# Reshaping an antibody interface on a bacterial Nif11 domain-containing protein

The surface covered by this antibody Fv was a patch of short helices and connecting loops on a bacterial Nif11 domain-containing protein. It was rich in lysine, with phenylalanines and a glutamate among the other contact residues. All structures and binding outcomes described here were computed, not measured.

Target sequence: MSMKISGLDNLSKKLNKIKKSAEKIHGNHSVPITEFFNNEFMCKYSKFKSFGEFADKSGFDFSDIESINDAELDAFICKKTSFSSWEEMKSAAAKDWALKQLEF

Starting Fv: VH: EVKLEESGGGLVQPGGSMKLSCATSGFSPNIPYVDWVRQSPEKGLEWVAEIFIGTDTTATYYAESVKGRFTISRDDSKRRVYLQMNTLRAEDTGIYYCTGSPKNSTANKYWGQGTLVTVSA VL: DVVMTQTPLSLPVSLGNQASISCRSSQSLPPGNGDKHLHWYLQKPGQSPKLLIYKISNRASGVPDRFSGSGSGTDFTLKISRVEAEDLGVYFCSQGFTYDPTFGSGTKLEIK

A model of the two together, with the target as the first chain:
């Protein structure tokens, strides 16, 4: 359930492809990671004002999420957000994003 | 067994510097966070700084009251965490504890015995 | 910052009686896994604090079952069903909502 700069929706495809999404905001299949982890979401579930600040303060390279050690990422998420794991955080962001798509 | 032992406290003049050390033993990837917490009669328990040590990453965090003056660091080869304190003020006086947090908790599970820092002319 | 307000500041109690300590946060814990942010510590005289209760209601290892925690939103309670001499000391609540944790001012439990 994660999409990045690199291309997706449902959800599925691309979701792990969320990483290329910045270049495709205008309606292709990719969804930017910052559209899921927008400023409202970050402020609600952490003290970071944006995903960029969150990523910078973590020291992890979120442009290469699959290379991040899962246990260390989960520890960071548990300590610095309301979530217990990266998966939980992604699920919450996807839910908020999906609900927002239903609002006009 | 996880053990923490602070050292380096003492008397220092305002504006001076001091470096605290925390010997960490029994730490493993299961305890990636080390925090400094201080205690004074005036302010009670006050979080000061935190360090996260990952395989390829290090991240540090500071209370607003100490930002720019204090630096937390770690030397894994010596199994120590340090708190460099510069531009010390009277309100920095207190007992400084080194604490450890497990990867699945925001709680300070492990505490050292503390080292006293007194900032006085 | 989240301010943690404890009441009472001093709690004299007879051994064997129940004690109840309140902790109130200045803002609600966030939805989801918010209970992971509220913890209780006991500091006995001359010692460093020790974790007593984590995540609102979970006893740390070695903590007797006469200790219990509860609460939600902004209001949290620590109860000791039958106070023993070893329970005397200062109790602190804390929140770790973000990486900026804050602690309550403490409640001193003492013999009446």
């Amino acid at each position: 359930m994660s999409m990045k700069i690199s291309g997706l929706d449902n959800l599925s495809k691309k979701l792990n492809k969320i990483k290329k999404s910045a270049e495709k905001i205008h309606g292709n299949h990719s969804v930017p990671i910052t559209e899921f982890f927008n400023n409202e979401f970050m402020c609600k579930y952490s003290k970071f004002k944006s995903f960029g600040e969150f990523a910078d303060k973590s020291g992890f390279d979120f442009s290469d999420i699959e290379s991040i050690n899962d246990a260390e990422l989960d520890a960071f998420i548990c300590k610095k957000t309301s979530f217990s794991s990266w998966e939980e955080m992604k699920s919450a962001a996807a839910k908020d994003w999906a609900l927002k798509q239903l609002e006009f | 067994e996880v053990k923490l032992e602070e050292s380096g406290g003492g008397l220092v003049q305002p504006g001076g510097s001091m470096k605290l050390s925390c010997a960490t033993s029994g730490f493993s990837p299961n305890i990636p966070y080390v925090d400094w917490v201080r205690q004074s009669p005036e302010k009670g328990l006050e979080w000061v700084a935190e360090i996260f040590i990952g395989t390829d990453t290090t991240a540090t965090y500071y209370a607003e009251s100490v930002k720019g003056r204090f630096t937390i660091s770690r030397d894994d080869s010596k199994r120590r965490v340090y708190l460099q304190m510069n531009t010390l003020r009277a309100e920095d006086t207190g007992i400084y504890y080194c604490t450890g947090s497990p990867k699945n908790s925001t709680a300070n599970k492990y505490w050292g015995q503390g080292t006293l820092v007194t900032v006085s002319a | 910052d989240v301010v943690m307000t404890q009441t009472p500041l001093s709690l004299p109690v007879s051994l064997g009686n129940q004690a109840s300590i309140s902790c109130r946060s200045s803002q609600s814990l966030p939805p989801g896994n918010g209970d992971k942010h509220l913890h209780w510590y006991l500091q006995k005289p001359g010692q460093s604090p020790k974790l007593l209760i984590y995540k609102i209601s979970n006893r740390a290892s070695g903590v007797p079952d006469r200790f219990s925690g509860s609460g939600s939103g902004t209001d949290f309670t620590l109860k000791i069903s039958r106070v023993e001499a070893e329970d005397l000391g200062v109790y602190f609540c804390s929140q770790g909502f973000t990486y900026d944790p804050t602690f309550g001012s403490g409640t001193k439990l003492e013999i009446k």

HC and LC mark the antibody's heavy and light chains, each numbered sequentially rather than by an antibody scheme. At the start, HC E50 formed salt bridges with target K79 and K80, while CDR-H2 lay across target G59, F60 and E72. The LC covered target Y45 to F48 and S82 to S84. Each mutant was compared with the parent sequence, meaning the best design up to that point.

## 1. LC P31I/N33S

In CDR-L1, LC P31 rested against target Y45, and LC N33 hydrogen-bonded to target S84. Replacing both left the modelled interaction about as strong, so the parent sequence stayed. The isoleucine found no lasting partner, while the serine and LC F97 met target S82. These contacts may have offset the losses.

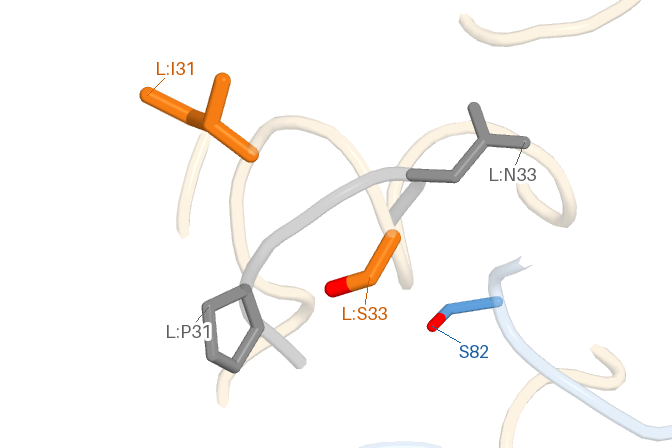
LC P31I/N33S near target S82, with the old binder overlaid on the new pose, old side chains in gray, new ones in orange and target residues in blue. Throughout, dashed lines are the polar contacts of just the one model drawn; some don't hold up in repeat predictions, and the text doesn't count them.

## 2. HC Y33Q with LC K36F/Y99L

HC Y33 contacted target A75 and K79, and LC Y99 contacted target F48 and K80. LC K36 lay along target S82 and F83, bonding to the latter's backbone. The mutant was expected neither to help nor to hurt, and was not kept.

The glutamine still reached K79 and the leucine met target K47 and F48, but the phenylalanine had no steady contact. HC E50 lost its salt bridge to K79 as the HC P102 backbone gained a hydrogen bond there, so the interface seemed to have traded contacts evenly.

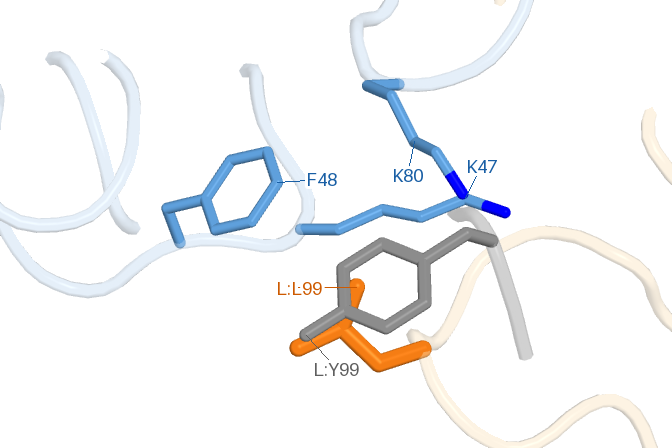
LC Y99L with target K47, F48 and K80.

## 3. HC D35N/T106I

HC D35 in CDR-H1 only grazed target K79, and HC T106 in CDR-H3 leaned against it. This pair of mutations was expected to reduce affinity and was dropped. No reliable pose emerged. Removing a negative charge near the lysine was a plausible cause, though the bulkier isoleucine could have contributed.

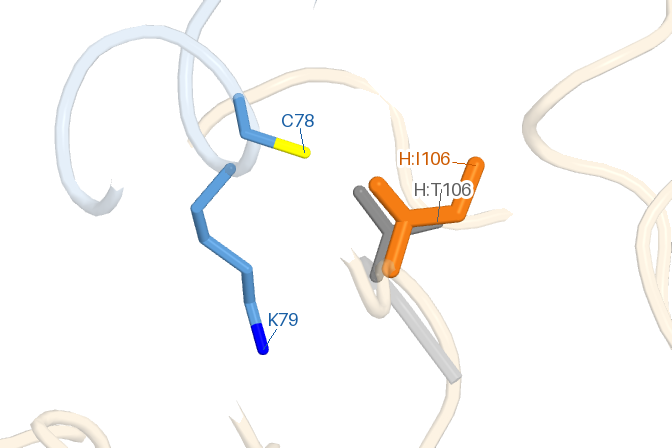
HC T106I beside target C78 and K79.

## 4. HC Y33L/F52S

Two aromatic rings were removed: HC Y33, against target A75 and K79, and HC F52, against target F60 and E72. The modelled interaction got much weaker, and the mutant, which could not be placed with confidence, was discarded. Since glutamine had been tolerated at HC 33, suspicion fell more on F52S, which left little side chain to cover F60.

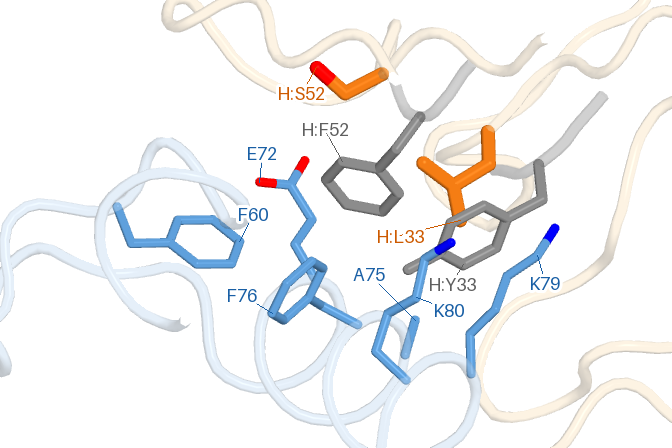
HC Y33L/F52S with target F60, E72, A75, F76, K79 and K80.

## 5. HC A59Q/K103W with LC T98Y

HC A59 brushed target K57 and S58, HC K103 touched target A75, and LC T98 sat against target S46 and K47. Enlarging all three was expected to hurt badly, and the parent sequence remained. The pose became uncertain. Crowding was a reasonable guess, but no single mutation could be blamed.

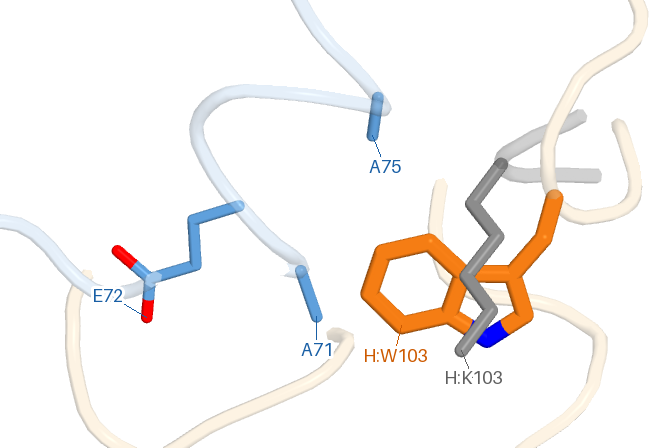
HC K103W near target A71, E72 and A75.

## 6. HC D35Y/T57F

HC D35 lay at the edge of target K79. HC T57 in CDR-H2 fitted against target G59 and F60 and hydrogen-bonded to the G59 backbone. With aromatics at both positions, predicted affinity fell sharply and the mutant was rejected. There was no dependable pose to inspect, but phenylalanine could not have supplied the threonine's hydroxyl bond, and the charge near K79 was again gone.

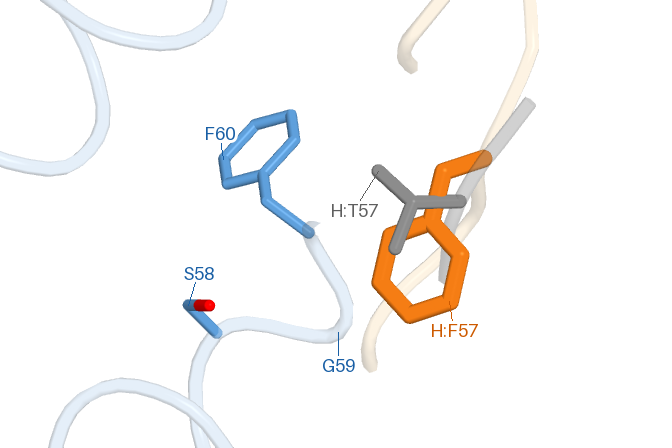
HC T57F beside target S58, G59 and F60.

## 7. LC T98V/Y99R

In CDR-L3, LC T98 contacted target S46 and K47, and LC Y99 contacted target F48 and K80. Expected affinity hardly moved, and neither mutation was retained. The valine made no consistent contact and the arginine only skimmed K47, while HC A59 settled against target S58. The original CDR-L3 contacts had apparently contributed little.

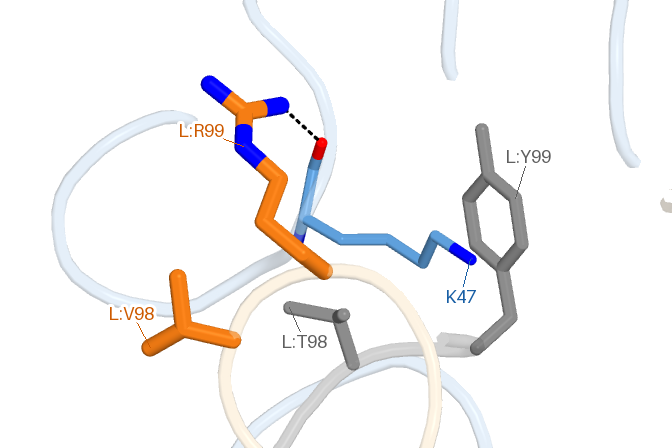
LC T98V/Y99R near target K47, with the old binder overlaid on the new pose.

## 8. HC T106A with LC P30H/K36A

HC T106 touched target K79, LC P30 touched target S82, and LC K36 held target S82 and F83. The modelled interaction was essentially unchanged, so the parent sequence stood. The HC alanine contacted target C78 and K79. Both new LC residues disengaged, although LC H37 gained a hydrogen bond to the C78 backbone. The threonine hydroxyl at HC 106 thus looked dispensable.

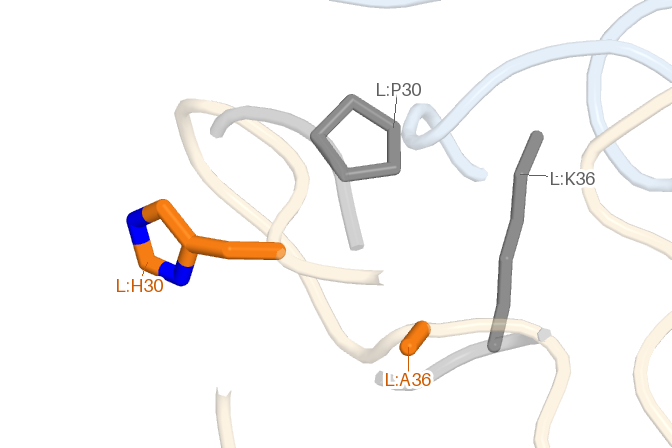
LC P30H/K36A, with the old binder overlaid on the new pose and no target residue close enough to be drawn.

## 9. HC N104Y with LC H37T

Both residues were marginal, HC N104 near target C78 and LC H37 near target T81 and S82. The mutations had no clear effect on predicted affinity and were set aside. The tyrosine reached target D74 and A75, and LC D100 paired with target K47. However, the threonine made no stable contact and HC Y33 left A75, perhaps cancelling the gains.

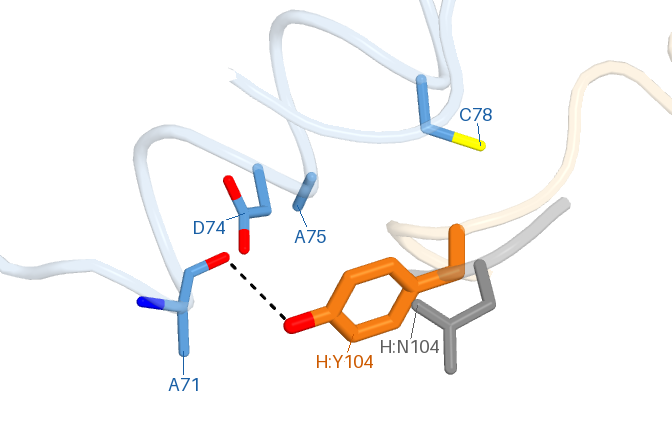
HC N104Y with target A71, D74, A75 and C78.

## 10. HC T57S

This mutation removed one methyl group from HC T57, which touched target G59 and F60 and bonded to the G59 backbone. It was expected to enhance affinity, and the mutant became the parent sequence.

The serine kept both neighbors but bonded to the backbone of target S58 instead. LC D100 also gained a salt bridge to target K47, while HC Y33 lost touch with target A75. The smaller side chain probably let the hydroxyl sit more comfortably against this tight turn, which would also fit the poor showing of the mutant containing T57F.

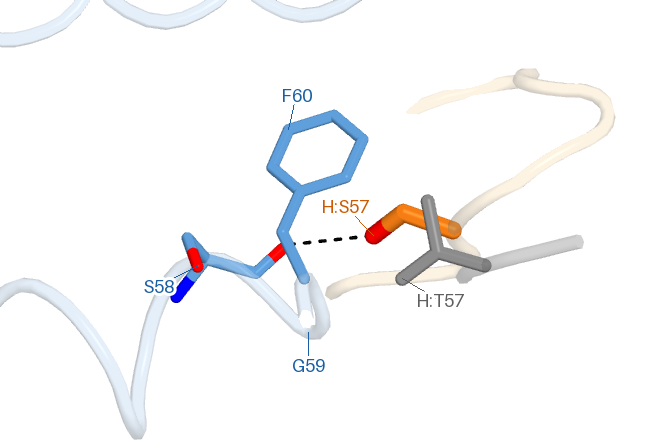
HC T57S with target S58, G59 and F60.

## 11. HC D35S

In the current parent sequence, HC D35 formed a salt bridge with target K79. Substituting serine made the modelled interaction far weaker, and the aspartate was kept. No credible pose remained, but this single mutation isolated the position. Asparagine, tyrosine and serine had all appeared in weaker mutants and all lacked the negative charge, suggesting that K79 needed a carboxylate nearby.

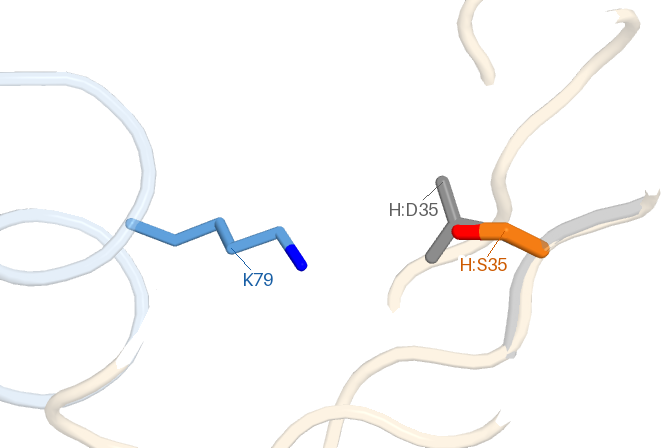
HC D35S near target K79, with the mutant overlaid on the earlier design's pose.

## 12. HC A59Y with LC F97L/Y99E

HC A59 lay just within reach of target K57 and S58. LC F97 contacted target Y45, T81 and S82, while LC Y99 now only brushed target K47. The combination was expected to hurt and was not adopted. Its pose was too uncertain to interpret. A second enlargement of HC 59 and the loss of the LC F97 ring were both possible causes.

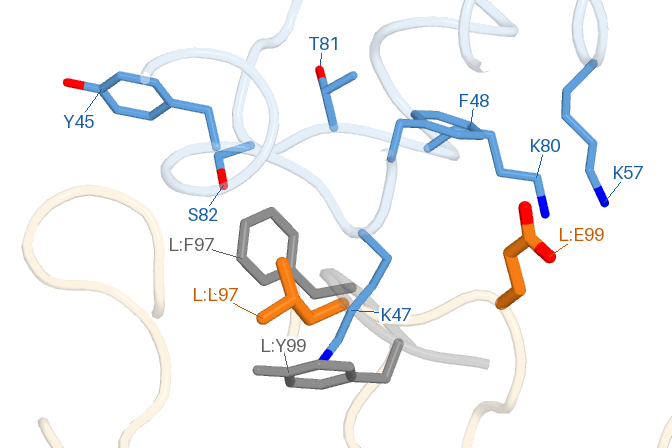
LC F97L/Y99E with target Y45, K47, F48, K57, K80, T81 and S82.

## 13. HC P32D

HC P32 in CDR-H1 made only glancing contact with target A75. Aspartate here was expected to reduce affinity greatly, so the proline stayed. The mutant had no trustworthy pose, and so slight a contact did not explain the loss. The proline may have shaped the loop, or a charge may have been unwelcome beside the alanine.

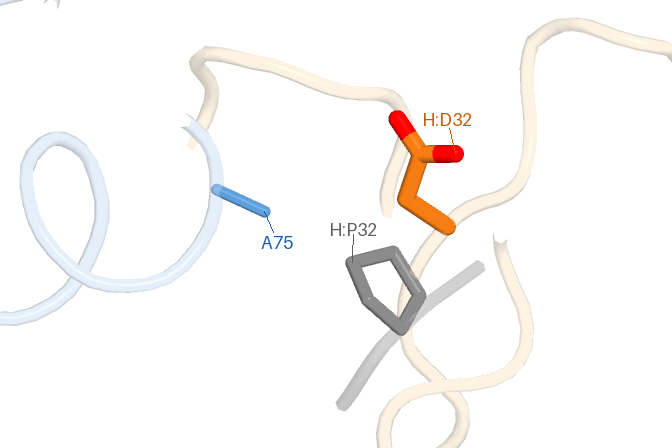
HC P32D next to target A75.

## 14. HC F52M with LC G32A

HC F52 lay against target F60 and E72, and LC G32 lightly touched target Y45 and S82. The modelled interaction weakened, leaving the parent sequence in place and no well-defined pose to examine. As with serine earlier, methionine may have been a poor substitute for a flat ring against F60, though losing glycine could also have strained CDR-L1.

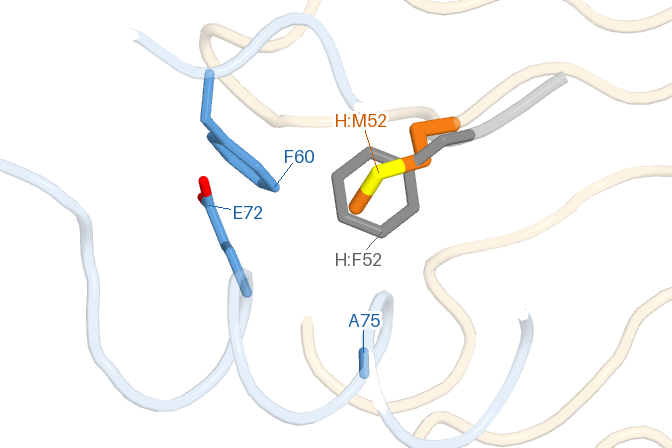
HC F52M with target F60, E72 and A75.

## 15. HC D56S/T106V

HC D56 in CDR-H2 sat close to target E72, like charge against like, and HC T106 rested on target K79. Together the mutations were expected to help, and both joined HC T57S in the parent sequence.

The serine hydrogen-bonded to E72 through both side chain and backbone, bonded to the target N69 backbone and touched target F60. The valine contacted target C78 as well as K79, and HC K103 lay against target D74 and A75. Exchanging repulsion for hydrogen bonds was an attractive explanation, but neither mutation was tested alone.

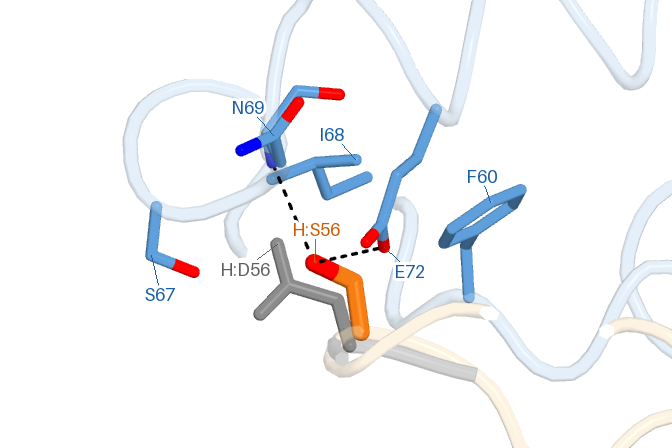
HC D56S with target F60, S67, I68, N69 and E72.

## 16. LC N33L/H37F/Y99E

LC N33 touched target S82 and bonded to its backbone. LC H37 grazed target C78, K79 and T81, and LC Y99 had no persistent contact. The modelled interaction got stronger, and all three mutations were carried forward.

The leucine nestled among target Y45, S46, T81 and S82, and the phenylalanine met target K47, K79 and T81. The glutamate touched target F48 and formed a salt bridge with target K57, despite the nearby negative charge of target E53. LC K36 also bonded to the T81 backbone, and the LC G96 backbone to K47. Fuller nonpolar packing and the new charge pair probably outweighed the repulsion. Y99E had also appeared in a weaker mutant, so it could not be credited by itself.

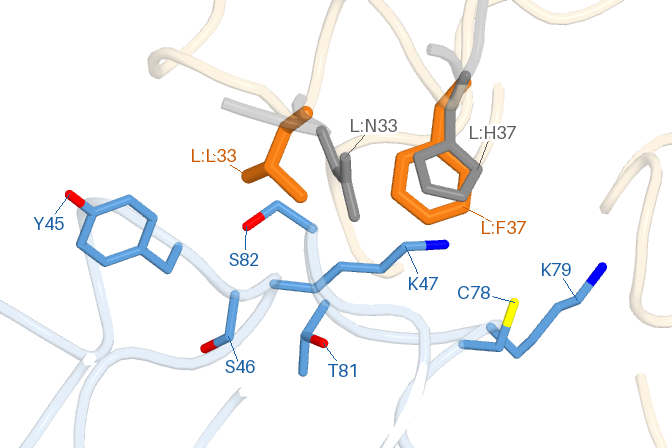
LC N33L/H37F with target Y45, S46, K47, C78, K79, T81 and S82, with the old binder overlaid on the new pose.

## The resulting design

The best design combined HC D56S/T57S/T106V with LC N33L/H37F/Y99E. Its modelled interaction was far stronger than that of the starting Fv, and its interface was predicted with confidence.

Final Fv: VH: EVKLEESGGGLVQPGGSMKLSCATSGFSPNIPYVDWVRQSPEKGLEWVAEIFIGTSSTATYYAESVKGRFTISRDDSKRRVYLQMNTLRAEDTGIYYCTGSPKNSVANKYWGQGTLVTVSA VL: DVVMTQTPLSLPVSLGNQASISCRSSQSLPPGLGDKFLHWYLQKPGQSPKLLIYKISNRASGVPDRFSGSGSGTDFTLKISRVEAEDLGVYFCSQGFTEDPTFGSGTKLEIK

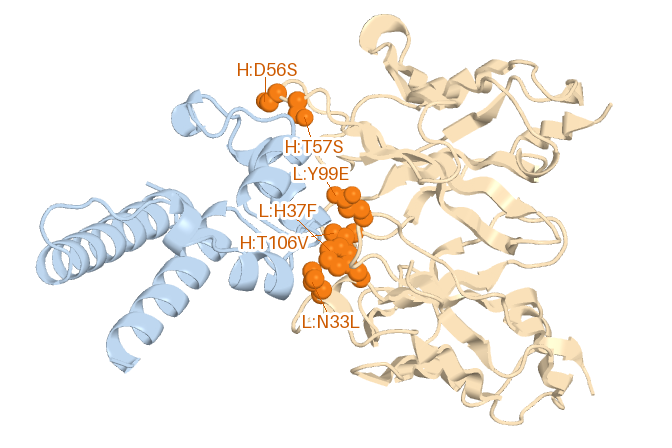
The whole final complex, with the target in pale blue, the binder in pale orange and the side chains that differ from the start as orange spheres.

## What this target wanted from a binder

The predictions favored acidic side chains around target K79 and K80. HC E50 paired with both in the final model, and every mutant lacking HC D35 fared worse, although that aspartate's direct contact varied between models. Around target S58 to F60 and E72, they favored a ring at HC 52 and small hydroxyl residues at HC 55, 56 and 57, with serine at 57 the one gain traced to a single mutation.

As parts of combinations, the models also favored valine at HC 106 against target C78, hydrophobic residues at LC 33 and 37 around target T81, and glutamate at LC 99 facing target K57. They argued most directly against serine at HC 35 and aspartate at HC 32. Less certainly, they disfavored bulk at HC 57 or 59, loss of the HC F52 ring and a negative charge facing target E72.